Substitutions in a minibinder against an enamine/imine deaminase

Target, the enamine/imine deaminase from Candidatus Cloacimonadota: MQSVNTHLAPAAIGPYSQGILMNNTLFISGQLGIDPRTGEMPMSFEAQANLVFNHIKSILDAASMGFAHVVKVTVYLDDMNHFSLLNDIYTRNFSAPFPAREVVEVSRLPKDAMIEIAVIAMK

Starting minibinder, 91 residues: PDDTLTSEEQSTASNIGKIYARESNMSGARKREVLALAKDGSADDRALLEASRLVLAHIRANAGDATPEIRKWAVMLERFIPILERQVARQ

This is the structural model for those sequences.
Amino acid sequence: MQSVNTHLAPAAIGPYSQGILMNNTLFISGQLGIDPRTGEMPMSFEAQANLVFNHIKSILDAASMGFAHVVKVTVYLDDMNHFSLLNDIYTRNFSAPFPAREVVEVSRLPKDAMIEIAVIAMK
Amino acid sequence: PDDTLTSEEQSTASNIGKIYARESNMSGARKREVLALAKDGSADDRALLEASRLVLAHIRANAGDATPEIRKWAVMLERFIPILERQVARQ
């Protein structure tokens, strides 16, 4: 079991890793739309979602993987009305065949985030 | 001039309403009202306008408690509300 880390995504500030690589399978912790340099979270859904995908990309890159290796995506939204905006941004990062996906609305996310995404990638 | 909020501005206003309602000293009934309006407001201009007005009014009534972030939200809502008023008037 190997931790995967990059300064291009928010640092782990608790008892978790940005990513864990084991047997060619990468587990990426739920990512939030936080600027890793300032610690600030933008207020719009689009800005947060773009940051989340950038963080996932950075962690994938650190494990020598890409979005094509992602097999499972879990999306948490604070508001399902953003589902269409999610799909617009999502399809800029993923192409067919798409990974398995679930999207769930939750009452609250850490730091009052609007979106959190966790992925599993495999080579 | 722009008579419609961008999607980014719409989601920003909705998010301000949700966060402010949760963190402010509004009564529980007022919090629930503002939360519902702000959430609906991500897709409903009338709901967003009403949430934004309630939030801005509460910020102004409690100006002595305003953090720099809350003051920034007030400035943003002051810009958004007239645009939302024009959007709603066109419906």
């Amino acid at each position: 079991m190997q931790s995967v880390n990059t300064h291009l995504a928010p640092a782990a500030i608790g008892p978790y890793s940005q990513g864990i690589l084991m047997n060619n399978t990468l587990f990426i912790s739920g990512q939030l739309g936080i600027d890793p340099r300032t610690g600030e979270m933008p207020m719009s859904f689009e800005a947060q979602a773009n940051l989340v995908f950038n963080h996932i990309k950075s962690i994938l890159d650190a494990a020598s993987m890409g979005f094509a290796h992602v097999v499972k995506v879990t999306v948490y939204l604070d508001d399902m009305n953003h589902f269409s905006l999610l799909n617009d941004i999502y399809t800029r990062n993923f192409s067919a065949p798409f990974p398995a996906r679930e999207v769930v609305e939750v009452s609250r996310l850490p730091k009052d985030a609007m979106i959190e995404i966790a992925v599993i990638a495999m080579k | 001039p722009d008579d419609t909020l961008t999607s980014e501005e719409q989601s920003t206003a909705s998010n301000i309403g949700k966060i402010y309602a949760r963190e402010s000293n509004m009564s529980g009934a007022r919090k629930r009202e503002v939360l519902a309006l702000a959430k609906d407001g991500s897709a409903d201009d009338r709901a967003l306008l009403e949430a934004s007005r309630l939030v801005l009014a509460h910020i102004r009534a409690n100006a002595g408690d305003a953090t720099p972030e809350i003051r920034k939200w007030a400035v943003m809502l002051e810009r958004f509300i007239p645009i939302l008023e024009r959007q709603v008037a066109r419906q």

Every structure and binding outcome described here was computed, and none was measured.

The site combined the target's nonpolar M43, F45 and M114 with a largely acidic set of residues that included E46, D78, D79, E105 and D112. Binder helix 1 ran from target E46 past M43 to D78 and D112. Helix 2 met target D79, N81 and E105, while W73 in binder helix 4 rested against target M43. Each design was built on and compared with the best so far, called the working design, which at first was the starting sequence.

S7F+K39Q+D40L came out behind in the prediction. Binder S7 had hydrogen bonded to target E46, and K39 had formed a salt bridge with target E105, while D40 had no regular partner. The variant could not be placed with confidence. Phenylalanine lacks the hydroxyl and glutamine the charge, so either loss could have contributed.

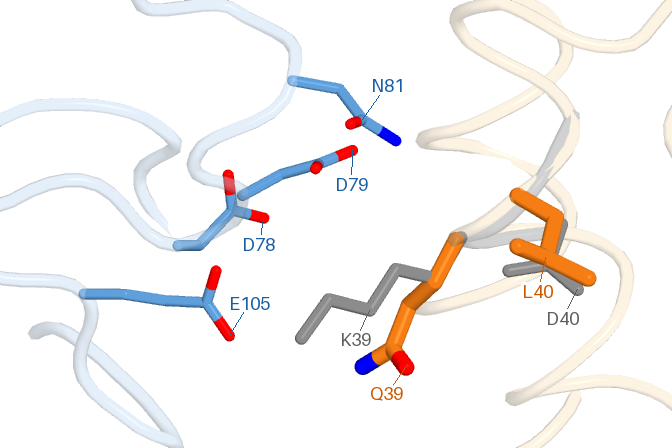
K39Q+D40L laid onto the earlier pose near target D78, D79, N81 and E105, with old side chains gray, new ones orange and target residues blue. In every panel, a dashed line is a polar contact in that particular model; the description keeps to bonds found in a majority of the models.

T12A+W73L was a poorer predicted binder. Binder T12 and W73 had converged on target M43 from helices 1 and 4. Both replacements were smaller and may have left the methionine less covered, although no reliable model of the complex emerged to confirm this.

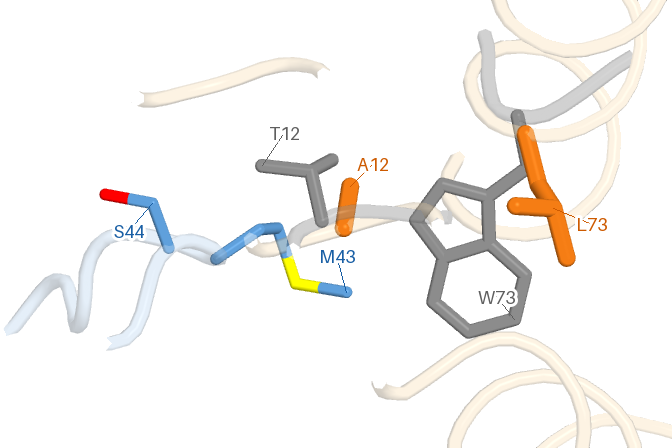
T12A+W73L overlaid on the earlier pose, beside target M43 and S44.

N15Y+Q87R was less likely to bind, by the model. Binder N15 had hydrogen bonded to the backbone of target M43 while fitting against M43 and M114, whereas Q87 in helix 4 had no lasting contact. The new arrangement was uncertain, but a tyrosine ring would probably struggle to fit where a short amide reached the backbone.

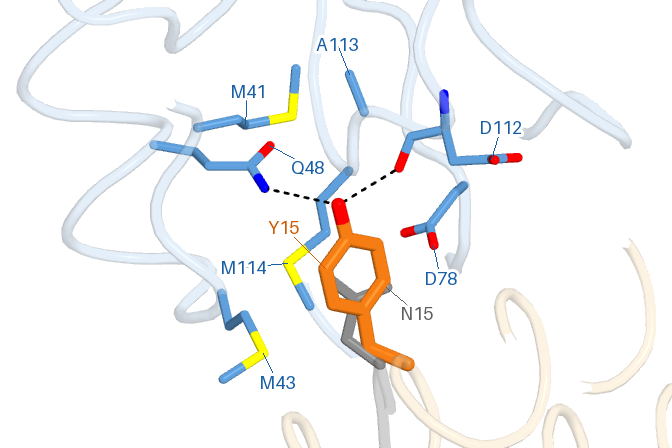
N15Y among target residues including M43, Q48 and M114.

K18E+E23I also fell behind in the prediction. Isoleucine removed the negative charge of binder E23 from beside target D112, but glutamate put a new one where binder K18 had formed a salt bridge with target D78. The binding geometry was unresolved. Plausibly, turning an attraction into a repulsion cost more than any relief at position 23.

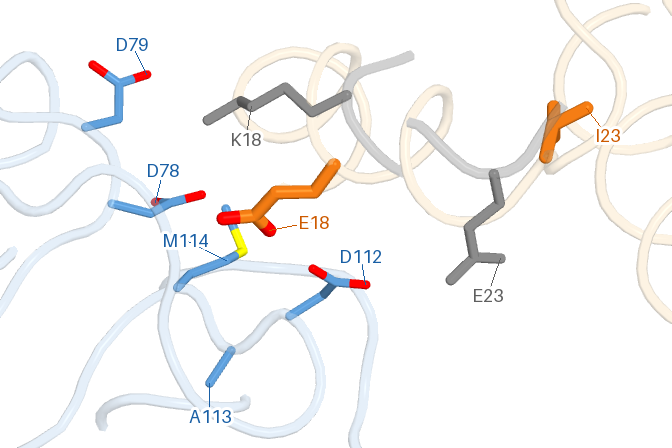
K18E+E23I superimposed on the earlier pose, near target D78, D79 and D112.

E8Q+N15Y gave a poorer predicted binder. Binder E8 had lain against target S44 and E46, and N15 had held the backbone of target M43. As with the earlier design containing Y15, no dependable complex resulted. The repetition cast suspicion on the tyrosine, though it had a companion substitution both times.

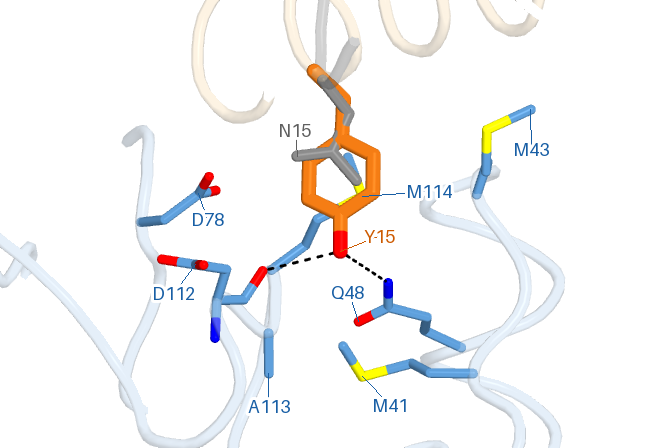
N15Y with surrounding target residues, including M41, M43, D112 and M114.

With S7D+N15D+I16V, binding was less likely, by the model. Binder S7 had hydrogen bonded to target E46, and N15 and I16 had both touched target M43. The new contacts could not be trusted, but the chemistry suggested problems. Aspartate at 7 would face another acid, aspartate at 15 would lack the amide's hydrogen bond donor, and valine would have less reach.

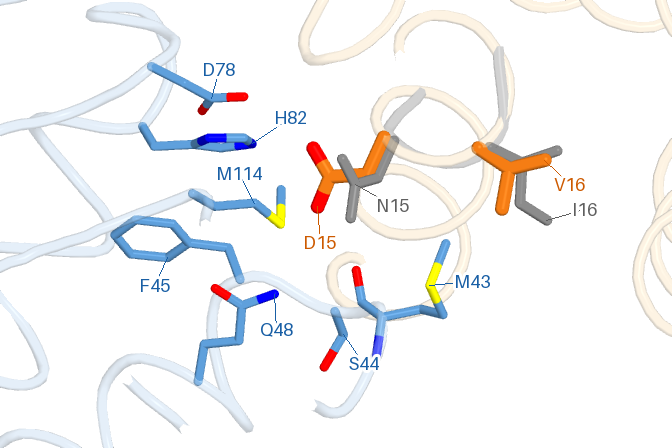
N15D+I16V set onto the earlier pose, near target M43, F45 and M114.

I19V+E23R came out far ahead in the prediction. Binder E23 had sat close to the like charge of target D112, and R23 now formed a salt bridge with it. One helical turn away, I19 had touched target M43 and D112, while the smaller V19 kept only M43. Replacing repulsion with attraction was the likeliest explanation, though valine may also have made room around the aspartate. Both substitutions entered the working design.

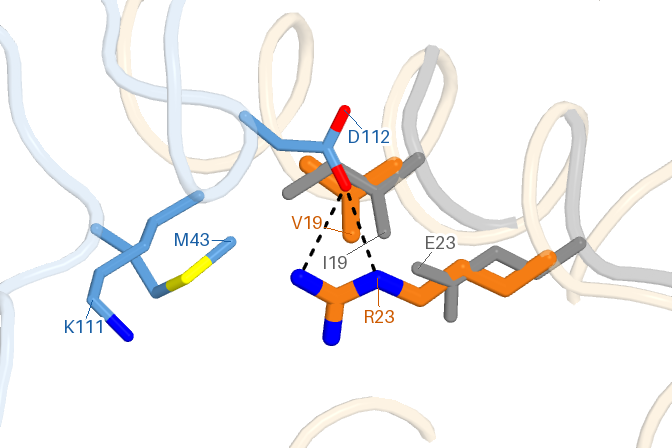
I19V+E23R beside target M43, K111 and D112.

S11L+I16V+R22Y was a much poorer predicted binder than this new working design. Binder S11 had hydrogen bonded to target E46 and the F45 backbone, I16 had leaned on target M43, and R22 had paired with target D112. The model found no convincing placement. Leucine could not supply the hydrogen bonds, nor tyrosine the salt bridge, which may have outweighed removing a positive charge from near target R108.

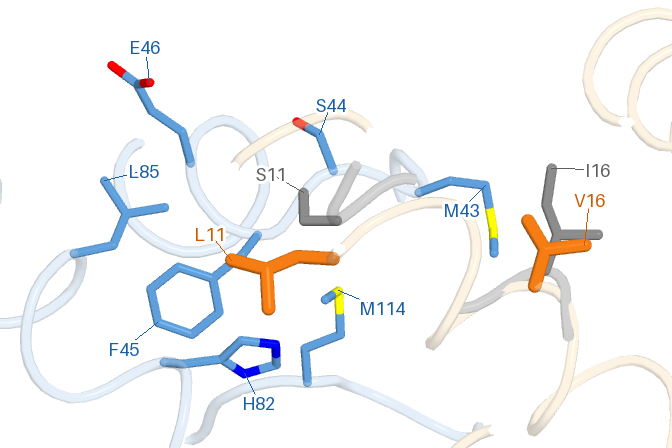
S11L+I16V near target M43, F45, E46 and H82.

V19Y+K39R+A43T was far less likely to bind, by the model. Binder V19 had contacted target M43, K39 had lain against target D79 while pairing with E105, and A43 had only grazed target N81. All the replacements were larger, so crowding was a reasonable guess even though arginine preserved the charge. The complex was too uncertain to locate any clash.

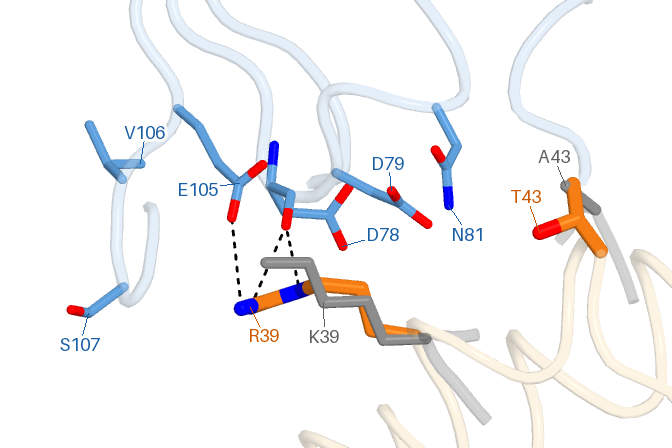
K39R+A43T near target D79, N81 and E105.

P1N+A29E+R32A was a better predicted binder. Binder position 1 lay in the terminal loop and positions 29 and 32 in helix 2, and none held a consistent target contact before or after. The contacts did not explain the gain. All three substitutions were carried forward in the working design.

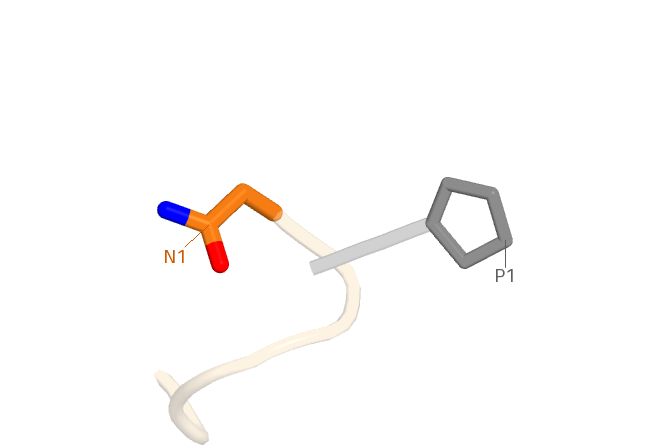
P1N with the old binder laid onto the new pose and no target residue near enough to draw.

R23S+D40Q finished far behind in the prediction. Binder S23 lost the arginine's salt bridge to target D112, while position 40 had no regular partner in either form. Elsewhere, binder S11 traded its hydrogen bond to the target F45 backbone for one to H82, T12 gained contact with target M43, and K39 slipped off target D79. The missing salt bridge seemed the most direct cause, with these shifts perhaps adding to it.

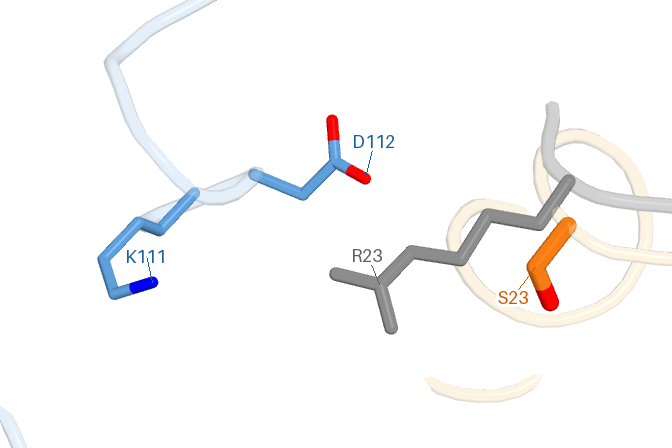
R23S opposite target K111 and D112.

V19R+R23K made a much poorer predicted binder. Binder V19 had rested on target M43, and R23 had paired with target D112. The variant's position was ill defined. A long, charged arginine probably suited the methionine contact poorly, and lysine, though still positive, may not have reproduced the reach and geometry of R23.

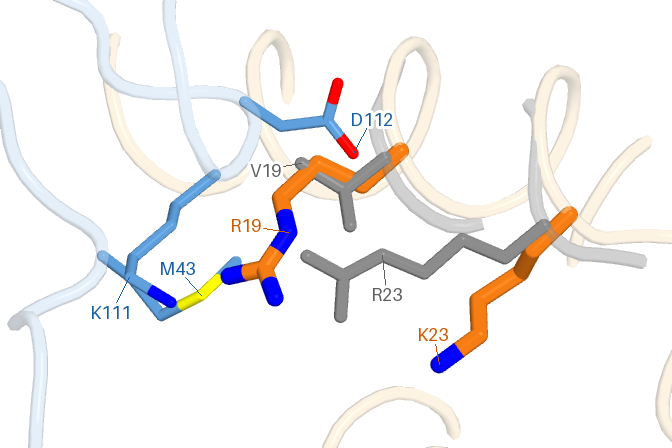
V19R+R23K alongside target M43, K111 and D112.

K18Q+K39A left the binder far less likely to bind, by the model. These lysines had formed salt bridges from separate helices, K18 to target D78 and K39 to target E105. No trustworthy structure was obtained, but neutralizing both would be expected to weaken attraction to this acidic surface. Alanine would also offer little to lay against target D79.

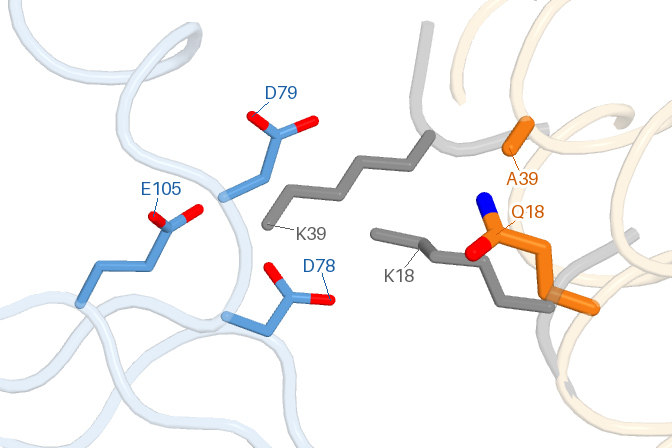
K18Q+K39A facing target D78, D79 and E105.

V19F+R22M came out far behind in the prediction. Binder V19 had touched target M43, and R22 had bridged to target D112 despite the nearby positive R108. The model did not settle on a binding mode. Methionine could not keep the salt bridge, and phenylalanine, although nonpolar like valine, may have been too bulky.

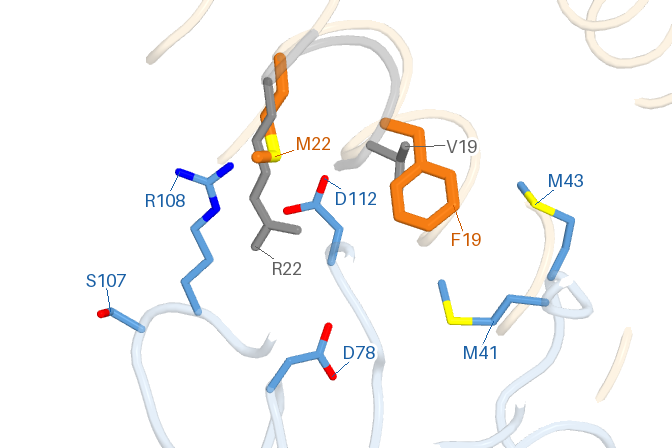
V19F+R22M near target M43, R108 and D112.

N15I+K18N was a far poorer predicted binder. It removed both the binder amide that bonded to the target M43 backbone and the charge that paired with target D78. Where the variant would sit remained unclear. Isoleucine might suit the neighboring methionines, but its side chain cannot hydrogen bond, and asparagine is a short, neutral substitute for lysine.

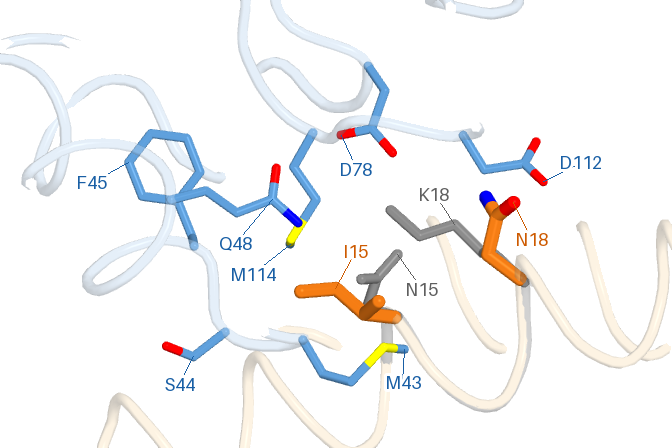
N15I+K18N overlaid on the earlier pose, near target M43, D78 and M114.

S11V+R22Q was much less likely to bind, by the model. Valine removed the binder hydroxyl that had engaged target E46 and the F45 backbone, and glutamine removed a charge facing target D112. There was no reliable geometry to inspect. Positions 11 and 22 had again changed together, so the apparent cost of losing their polar contacts could not be divided between them.

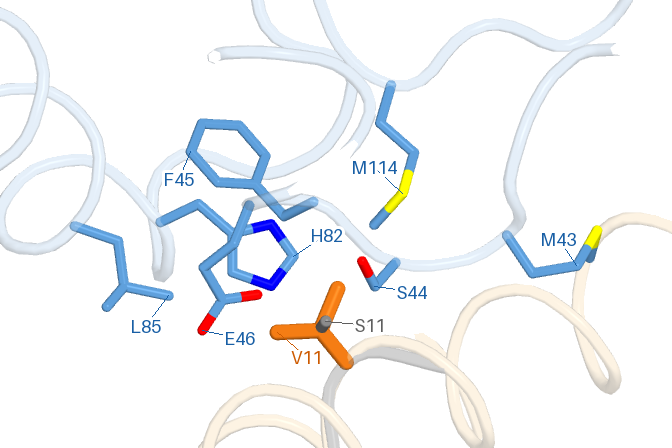
S11V placed on the earlier pose, near target F45, E46 and H82.

E8Q+N15S landed far behind in the prediction. Binder Q8 kept the glutamate's hydrogen bond to target S44 and its contact with E46, but no longer nestled against S44. S15 still touched target M43 and M114 but lost the backbone hydrogen bond. Binder S11 also switched from the target F45 backbone to H82, I16 left target M43, and V19 met target D112. This suggested that contact with the methionines was not enough without the backbone bonds, though E8Q may have shared the cost.

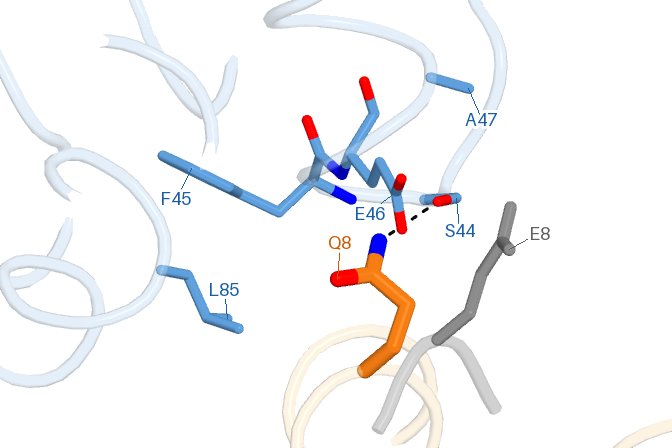
E8Q beside target S44, F45 and E46.

Q10R+D40Q was more likely to bind, by the model. Neither binder position, 10 in helix 1 or 40 in helix 2, engaged the target consistently before or after, though binder S11 gained close contact with target F45. A more positive binder may have suited the acidic site, but direct contacts did not establish a cause. Both substitutions joined the working design. The result also pointed to R23S as the likelier liability in R23S+D40Q.

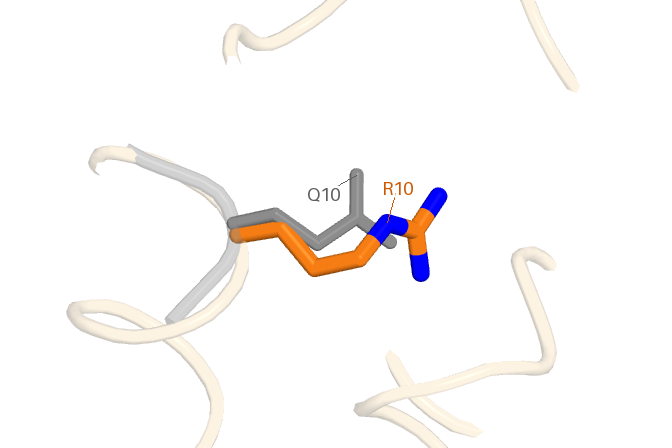
Q10R, with no target residue close enough to show.

E8K+R23M was a much poorer predicted binder. Binder E8 had lain against target S44 and E46, hydrogen bonding to S44 and, through its own backbone, to E46. K8 merely touched S44. M23 lost the salt bridge to target D112 and found no regular partner. Either loss could have mattered, and placing a lysine near target E46 produced no compensating salt bridge.

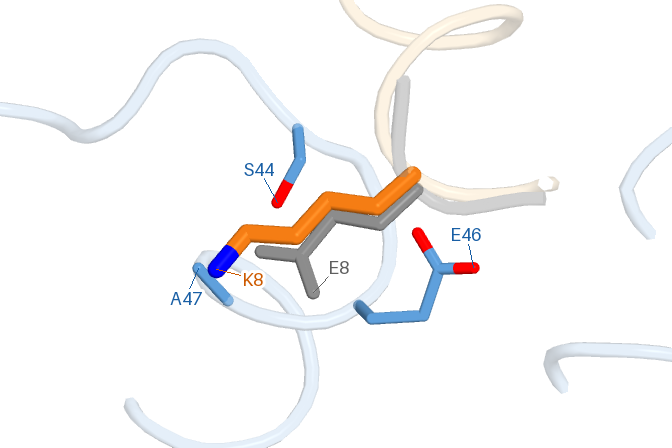
E8K next to target S44, E46 and A47.

The best design overall carried P1N+Q10R+I19V+E23R+A29E+R32A+D40Q. It came out far ahead of the start in the prediction, and its interface was modelled with confidence.

Final sequence: NDDTLTSEERSTASNIGKVYARRSNMSGERKAEVLALAKQGSADDRALLEASRLVLAHIRANAGDATPEIRKWAVMLERFIPILERQVARQ

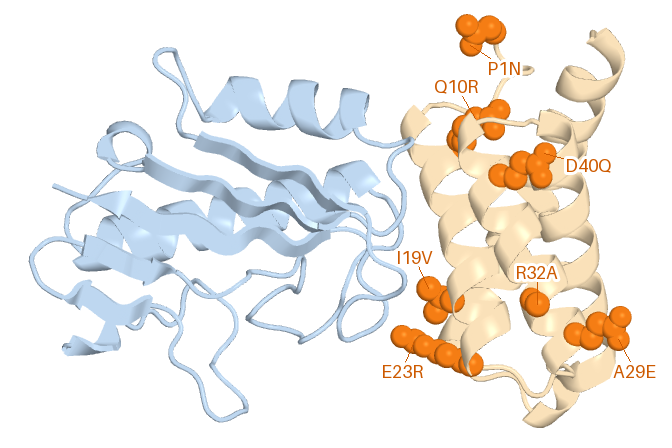
The whole final complex, with the target pale blue, the binder pale orange and the side chains that differ from the start as orange spheres.

The predictions favored a binder that met the target's acids with positive side chains: K18 for target D78, K39 for E105, and R22 and R23 for D112. The largest gain came when R23 replaced an acid, together with I19V. Around target M43 they favored nonpolar contact from binder I16, V19 and W73, with N15 supplying a compact amide that reached the backbone and also touched target M114. Small hydroxyl side chains completed the interface, with binder S7 at target E46, S11 at E46 and the F45 backbone, and S42, which was never varied, at D79 and N81. Binder E8 lay against target S44 and E46.

Because substitutions always came in groups, preferences at single positions remained inferences. Within that limit, the predictions argued against placing acids opposite target D78 or D112, neutralizing the binder's salt bridges, putting bulky residues at binder position 19, making position 11 nonpolar, or replacing N15. Even exchanges between lysine and arginine appeared only in designs that fell behind. The favored pattern kept short polar side chains at the target backbone, a close nonpolar fit around its M43 and positive charge facing its acidic loops.